# Designing a nanobody against a bacterial Hpt domain

The target is a bacterial protein containing an Hpt domain, a helical module known from phosphorelay signalling. The binding site lies on its helices, with Leu13, Asn20, Arg21 and Asp24 along one stretch and His45, Lys48, Gly49, Thr50 and Tyr54 along another.

Target sequence: MPRVTIDPDLADLVPGYLGNRRADVDRIGAALAVSDFATVRRLGHSMKGTGGGYGFDEITRLGGGIEDAALVTDADTVRALNSELAHYLAVVEVDYGAASVFPDRPS

Starting nanobody: EVQLQASGGGLVQAGGSLRLSCAASRSLSSFQSFGWYRQAPGKQRELVASIFIGDYIDYPDSVKGRFAISRDNAENTVYLQMNSLKPEDTAVYYCNTEDRSDREFWGQGTQVTVSS

Backbone model:
């Protein structure tokens, strides 16, 4: 199971962030159905940039791939990555790192 | 509601420079991303620069090395420095932002015209 350690200061935002990414899976599917690659590209770009900021490097990877595939109108690749995104969002486990980080407490 | 005011466009000769500004009506810390987009007549709007939380910055290959996005938190303003401008950069430029609930806000466009 993918496990992500997130800055505890972001704890209040993470459930909403992930919920929005689950909605994006549906939005990407709907956009593909009408060949709206501009929307797919925008959603992929946002995932690419925000994923790392919250600590979800896999969302960044998948978002970047979706953006790149949308730029060349590769619907099959978008669908494959969108399915991988849906799976990741279903199984990812979030740990909000110890507020007390004391491997070698420098204080 | 968020208001964005884009400015700084104009006419410039090829090889020249311009700096666009996008002033936000709220603190920049309330947003998760800022972007600059452009749209030439008859073309789709395209991204030209993004800056995200944590100052992650991204550019498409067509402008990389020529354009630089930055922000000034004290002035609530995001900038796009455009150097080595080409006629192909002629477009209306728009800034946008996303808040932390993924709501998008768009500024009015500012025209950039690069003559050969």
């Amino acid at each position: 199971m993918p496990r992500v350690t997130i800055d505890p200061d972001l704890a209040d935002l993470v459930p909403g962030y992930l919920g929005n990414r689950r909605a994006d899976v549906d939005r990407i599917g709907a956009a593909l159905a009408v060949s709206d690659f501009a929307t797919v590209r925008r959603l992929g770009h946002s995932m690419k940039g925000t994923g790392g900021g919250y600590g979800f490097d896999e969302i960044t990877r998948l978002g970047g791939g979706i953006e790149d595939a949308a730029l060349v109108t590769d619907a099959d690749t978008v669908r494959a990555l969108n399915s991988e995104l849906a799976h990741y969002l279903a199984v990812v486990e979030v740990d909000y790192g110890a507020a007390s980080v004391f491997p070698d407490r420098p204080s | 509601e968020v208001q964005l005011q884009a400015s700084g466009g104009g006419l410039v000769q090829a090889g020249g420079s311009l700096r666009l500004s996008c002033a936000a009506s709220r603190s920049l810390s309330s947003f998760q991303s800022f972007g600059w987009y452009r749209q030439a007549p008859g073309k789709q709007r395209e991204l030209v620069a993004s800056i995200f939380i944590g100052d992650y910055i991204d550019y498409p290959d067509s402008v990389k090395g020529r354009f630089a996005i930055s922000r000034d938190n004290a002035e609530n303003t995001v900038y796009l420095q455009m150097n080595s401008l080409k006629p192909e950069d002629t477009a209306v430029y728009y800034c946008n932002t996303e808040d932390r609930s993924d709501r998008e806000f768009w500024g009015q466009g500012t025209q950039v015209t690069v003559s050969s």

All structures and binding outcomes here are computational predictions, not laboratory measurements. Numbering is sequential along each chain, not by an antibody scheme.

Each candidate adds substitutions to the reference, the best design so far, and is compared with it. Substitutions are always in the nanobody, and the residues they contact belong to the target.

## S101A and D102Q

What would you expect S101A and D102Q to do to binding? Probably weaken it, the model says. In CDR3, Ser101 only grazes the target's Asn20, while Asp102 forms a salt bridge with Arg21. Neutral glutamine cannot keep that charge pairing, a plausible cost, though the candidate has no reliable pose to confirm it.

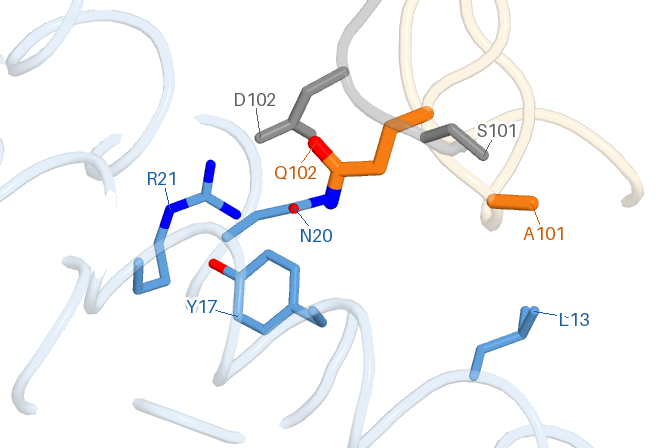
S101A and D102Q near the target's Asn20 and Arg21, with old side chains gray, new ones orange and target residues blue. The close-ups each come from a single predicted structure, whose polar contacts are dashed; some don't hold up in repeat predictions, and the text doesn't count them.

## F52L and I53V

What do F52L and I53V do to affinity? They are predicted to lower it. In CDR2, Phe52 lies against the target's His45, Gly49 and Thr50, and Ile53 against Gly53 and Tyr54. Glycines leave the helix surface open to close packing, and smaller side chains may cover it poorly. The new placement is uncertain.

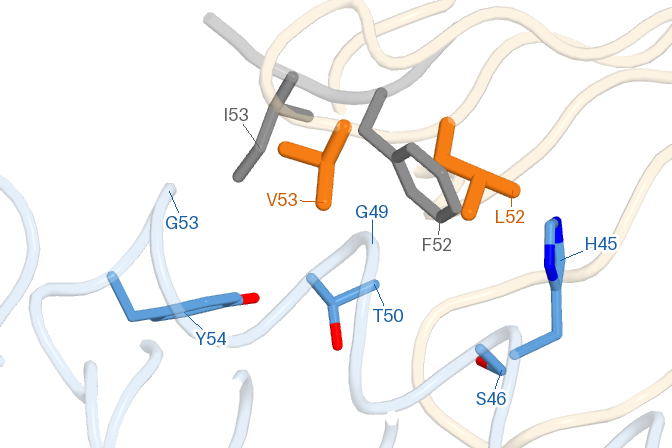
F52L and I53V beside the target's His45, Gly49, Thr50 and Tyr54.

## Y56G, D58E and S101A

How does binding respond to Y56G, D58E and S101A? It weakens in the model, with no dependable pose. Glycine removes the ring that Tyr56 rests on the target's Gly49. Glutamate keeps the charge of Asp58, but its extra length may disturb the fit against His45 and Lys48.

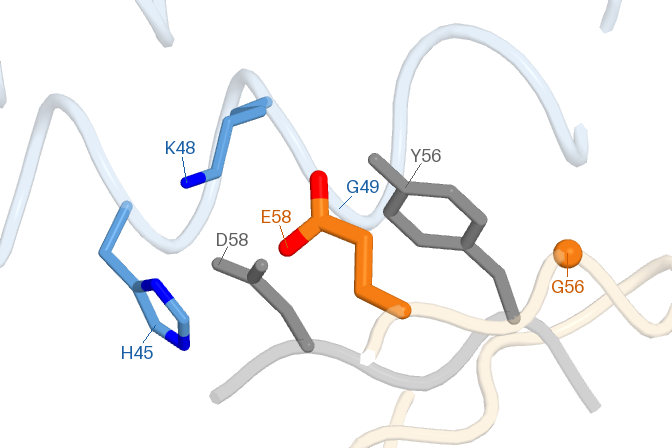
Y56G and D58E near the target's His45, Lys48 and Gly49.

## F52S, R100W and D102E

Are F52S, R100W and D102E likely to reinforce the interaction? No, they are predicted to undermine it. Serine gives up Phe52's broad surface, rigid tryptophan replaces flexible Arg100 against the target's Leu13, and glutamate lengthens Arg21's partner. Without a trustworthy pose, any could be responsible.

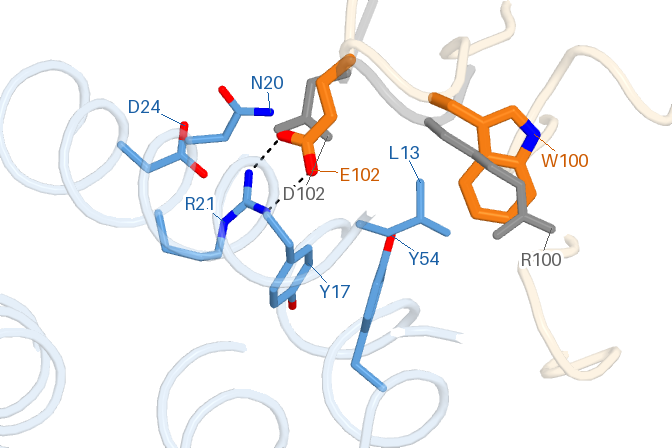
R100W and D102E near the target's Leu13, Arg21 and Asp24.

## F52N and D58Y

What should we expect from F52N and D58Y? Probably weaker binding, according to the model, which cannot settle on a pose. Both original residues touch the target's His45. Asparagine offers less packing surface than phenylalanine, and tyrosine cannot replace Asp58's salt bridge to Lys48.

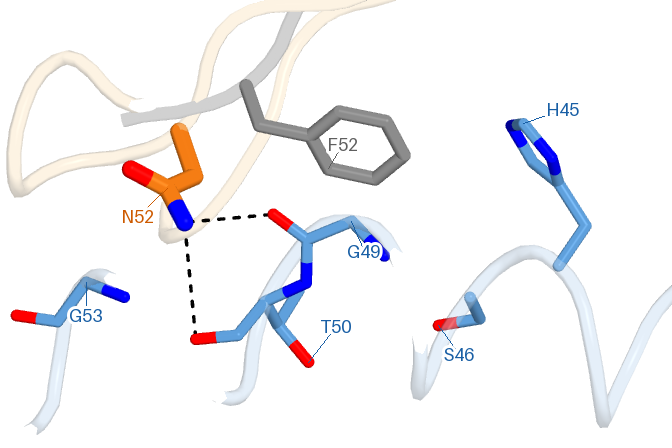
F52N beside the target's His45, Gly49 and Thr50.

## F52L, Y56F and D58G

Where do F52L, Y56F and D58G take affinity? Down, by prediction. Y56F removes only a hydroxyl, but the others remove the ring over the target's Gly49 and Thr50 and the charge facing Lys48. Those seem the likelier costs, although the pose is unresolved.

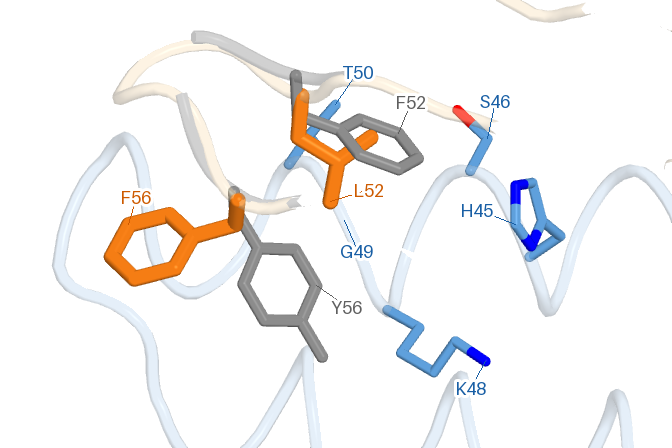
F52L and Y56F, laid onto the reference pose, near the target's His45, Lys48 and Gly49.

## Q32N and I57T

What do Q32N and I57T do to binding? They strengthen it in the model. In CDR1, Gln32 packs against the target's Thr50. The shorter Asn32 keeps that contact, and also packs against Tyr54 and hydrogen-bonds to it. The nanobody's Tyr56 gains contact with Lys48 too.

Position 57 makes no lasting target contact before or after, so the better-placed amide at 32 is the natural explanation, though it is not tested alone. Both substitutions enter the reference.

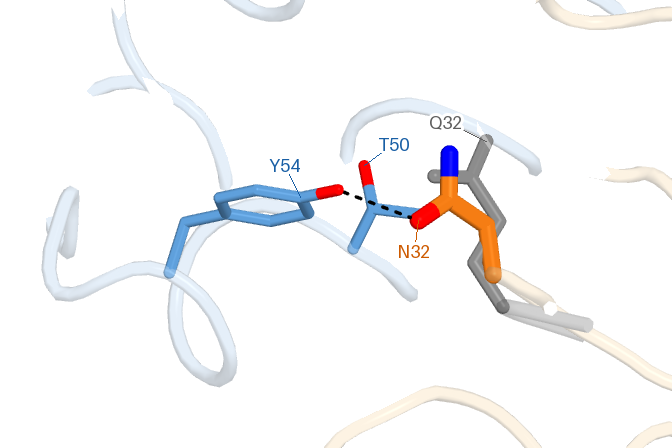
Q32N beside the target's Thr50 and Tyr54.

## I53T, S101G and D102N

Will I53T, S101G and D102N reinforce the interaction? No, the prediction is that they badly undermine it, leaving no credible pose. Threonine puts a hydroxyl where Ile53 now packs against the target's Thr50, Gly53 and Tyr54. Asparagine drops the charge facing Arg21, and glycine may loosen CDR3.

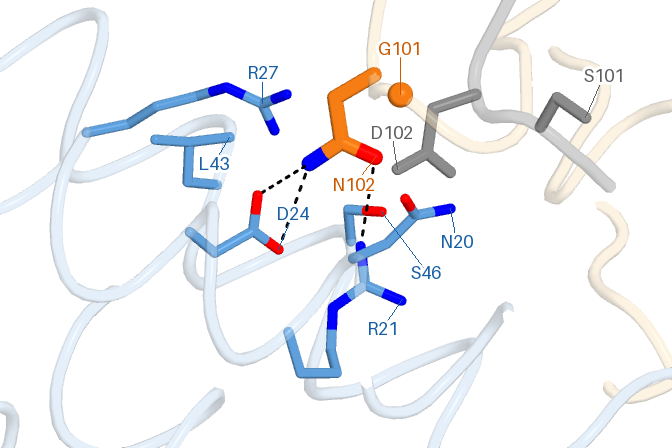
S101G and D102N near the target's Asn20, Arg21 and Asp24.

## S50R, F52P and I53V

What would you expect of S50R, F52P and I53V? Much weaker binding is predicted, with no settled placement. The nanobody's small Ser50 hydrogen-bonds to the target's His45, where arginine may not fit. Proline removes Phe52's ring and constrains the backbone, while valine trims the neighbouring packing.

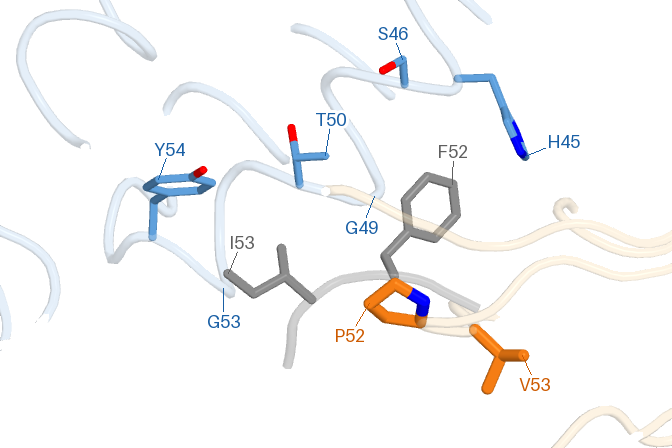
F52P and I53V, laid onto the reference pose, near the target's Gly49, Thr50 and Tyr54.

## S50N, I53L and Y56F

What happens to affinity with S50N, I53L and Y56F? Predicted affinity falls sharply, and the pose becomes unreliable. Each substitution looks mild, but asparagine enlarges the partner of the target's His45, and leucine shifts the branch point facing Tyr54. This surface may demand shape as well as chemistry.

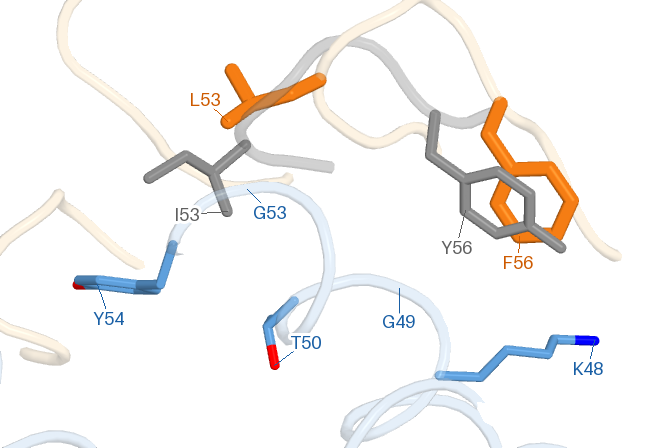
I53L and Y56F near the target's Lys48, Gly49 and Tyr54.

## N32T, S50E and E98Q

What do N32T, S50E and E98Q do to binding? They weaken it greatly in the model, which offers no firm pose. Threonine may miss Asn32's hydrogen bond to the target's Tyr54, and glutamate adds bulk and charge beside His45. Glu98 only brushes Ser46, so it has little direct contact to lose.

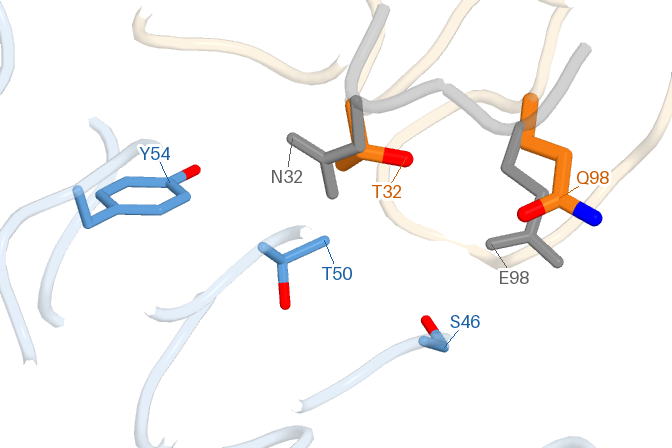
N32T and E98Q near the target's Ser46, Thr50 and Tyr54.

## Y56K, R100F and D102G

Are Y56K, R100F and D102G likely to help? No, they are predicted to do substantial harm. Arg100 in the reference packs on the target's Leu13 and hydrogen-bonds to Tyr54, a bond phenylalanine cannot make. Glycine removes the Arg21 salt bridge, and lysine replaces the ring against Lys48 and Gly49. The resulting pose is too uncertain to interpret.

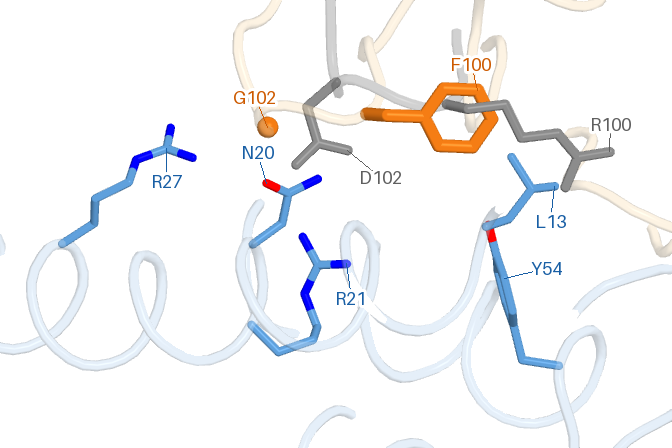
R100F and D102G near the target's Leu13, Arg21 and Tyr54.

## F52T, D58Q and D102L

What might F52T, D58Q and D102L do to binding strength? Probably reduce it severely, the model says, without finding a convincing pose. The candidate gives up the ring at 52 and the salt bridges to the target's Lys48 and Arg21, so losses may accumulate across the site.

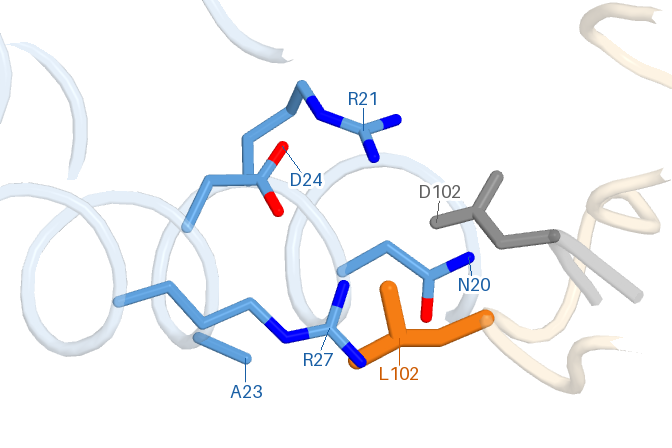
D102L near the target's Asn20, Arg21 and Asp24.

## Y56Q, D58S and D102N

What do Y56Q, D58S and D102N do to affinity? They lower it, by prediction. Gln56 only skims the target's Lys48 and Gly49, and Ser58 loses the Lys48 salt bridge. Asn102 trades the Arg21 salt bridge for a hydrogen bond to Asp24 and contacts with Arg42 and Leu43.

Elsewhere, the nanobody's Glu98 pairs with Arg42, but Asn32 and Arg100 both lose their hydrogen bonds to Tyr54. The new contacts apparently do not repay the losses.

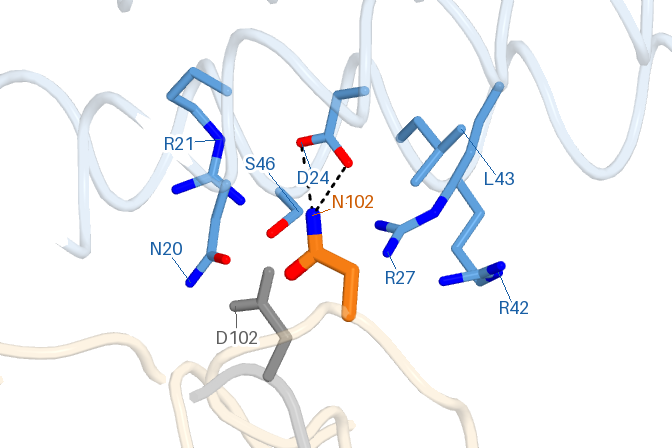
D102N among the target's Arg21, Asp24, Arg42 and Leu43.

## F31M, Y56R and R100H

How does binding respond to F31M, Y56R and R100H? It strengthens greatly in the model, and all three are carried forward. His100 keeps Arg100's packing on the target's Leu13 and its hydrogen bond to Tyr54, but loses a backbone hydrogen bond to Asn20. Arg56 packs against Lys48 and Gly49 as tyrosine did, despite sharing Lys48's charge. Position 31 has no persistent target contact either way.

These contacts do not explain so large a gain. Compact histidine may do the job with less flexibility, but no substitution can be credited alone.

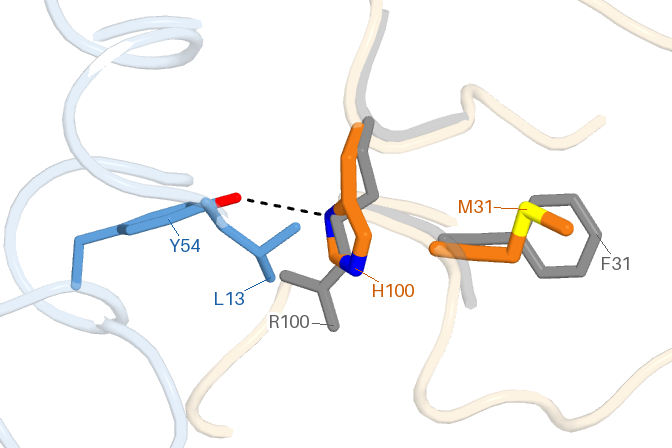
F31M and R100H with the target's Leu13 and Tyr54.

## R56K and D102G

Is the interaction likely to be reinforced by R56K and D102G? No, it is predicted to be strongly undermined. Lys56 only grazes the target's Lys48, Gly49 and Thr60, suggesting that arginine's flat guanidinium group offers more than charge. Gly102 loses the Arg21 salt bridge.

The nanobody's Ile53 also loses its packing on Thr50, and His100 its bond to Tyr54. New bonds from Glu98 to Ser46 and Glu104 to Arg42 seem not to compensate.

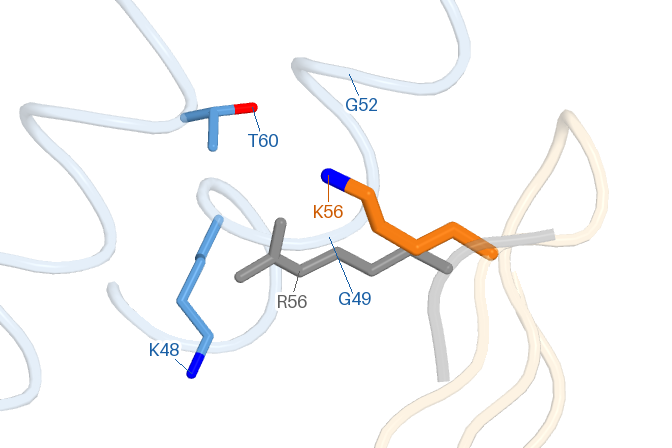
R56K near the target's Lys48, Gly49 and Thr60.

## S50F and I53T

What would you expect S50F and I53T to do? Probably weaken binding a great deal, with the modelled pose in doubt. Phenylalanine cannot make Ser50's hydrogen bond to the target's His45 and may crowd it. Threonine offers less nonpolar surface to Thr50 and Tyr54.

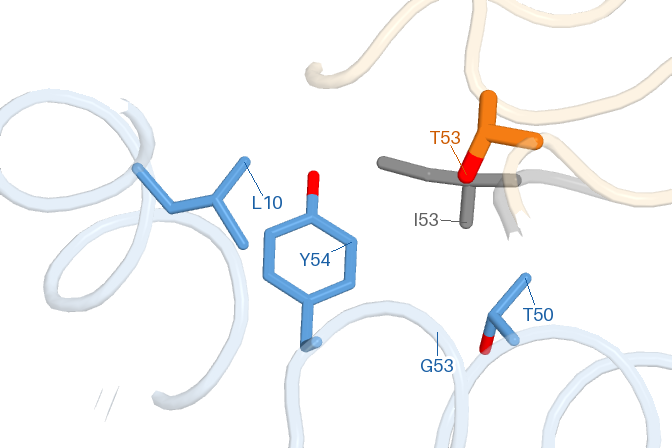
I53T, laid onto the reference pose, near the target's Thr50, Gly53 and Tyr54.

## I53T and S101T

What do I53T and S101T do to affinity? They are predicted to lower it steeply, and no dependable pose emerges. Ser101 hardly meets the target's Asn20, so suspicion falls on Ile53's packing against Thr50 and Tyr54, though a branched residue at 101 could also disturb CDR3.

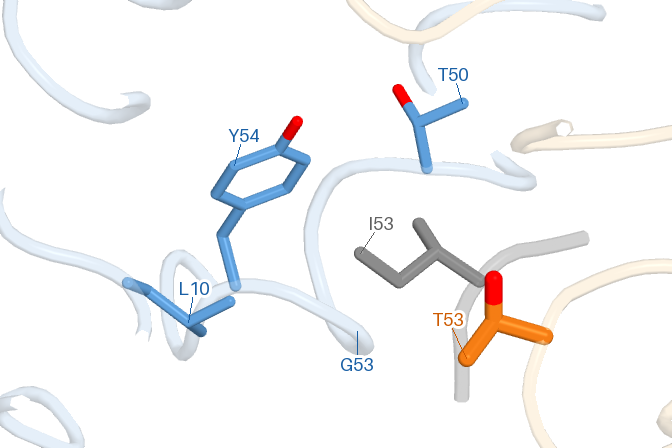
I53T beside the target's Leu10, Thr50 and Tyr54.

## What this target wants

The best design carries F31M, Q32N, Y56R, I57T and R100H. It is predicted to bind far better than the start, with a confidently modelled interface.

Final nanobody: EVQLQASGGGLVQAGGSLRLSCAASRSLSSMNSFGWYRQAPGKQRELVASIFIGDRTDYPDSVKGRFAISRDNAENTVYLQMNSLKPEDTAVYYCNTEDHSDREFWGQGTQVTVSS

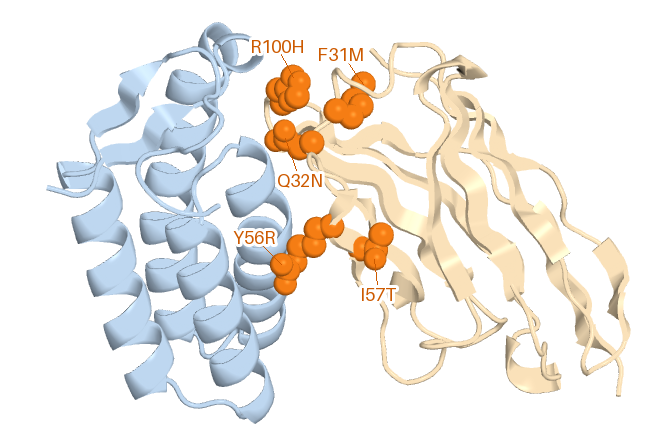
The final complex, with the target pale blue, the nanobody pale orange and substituted side chains as orange spheres.

The predictions favor keeping the nanobody's aromatic Phe52 over the target's His45, Gly49 and Thr50, with nonpolar Ile53 against Thr50 and Tyr54. They favor compact hydrogen-bonding side chains around that core: Ser50 for the target's His45, and Asn32 and His100 for Tyr54. At 56, the favored arginine packs against Lys48 and Gly49. The nanobody's Asp58 and Asp102 supply salt bridges to Lys48 and Arg21, despite nearby acidic target residues.

They argue against shrinking Phe52, reshaping Ile53, enlarging Ser50 or replacing either aspartate, even conservatively. Because every candidate combines substitutions, these preferences are inferred from recurring patterns, and none is established in isolation.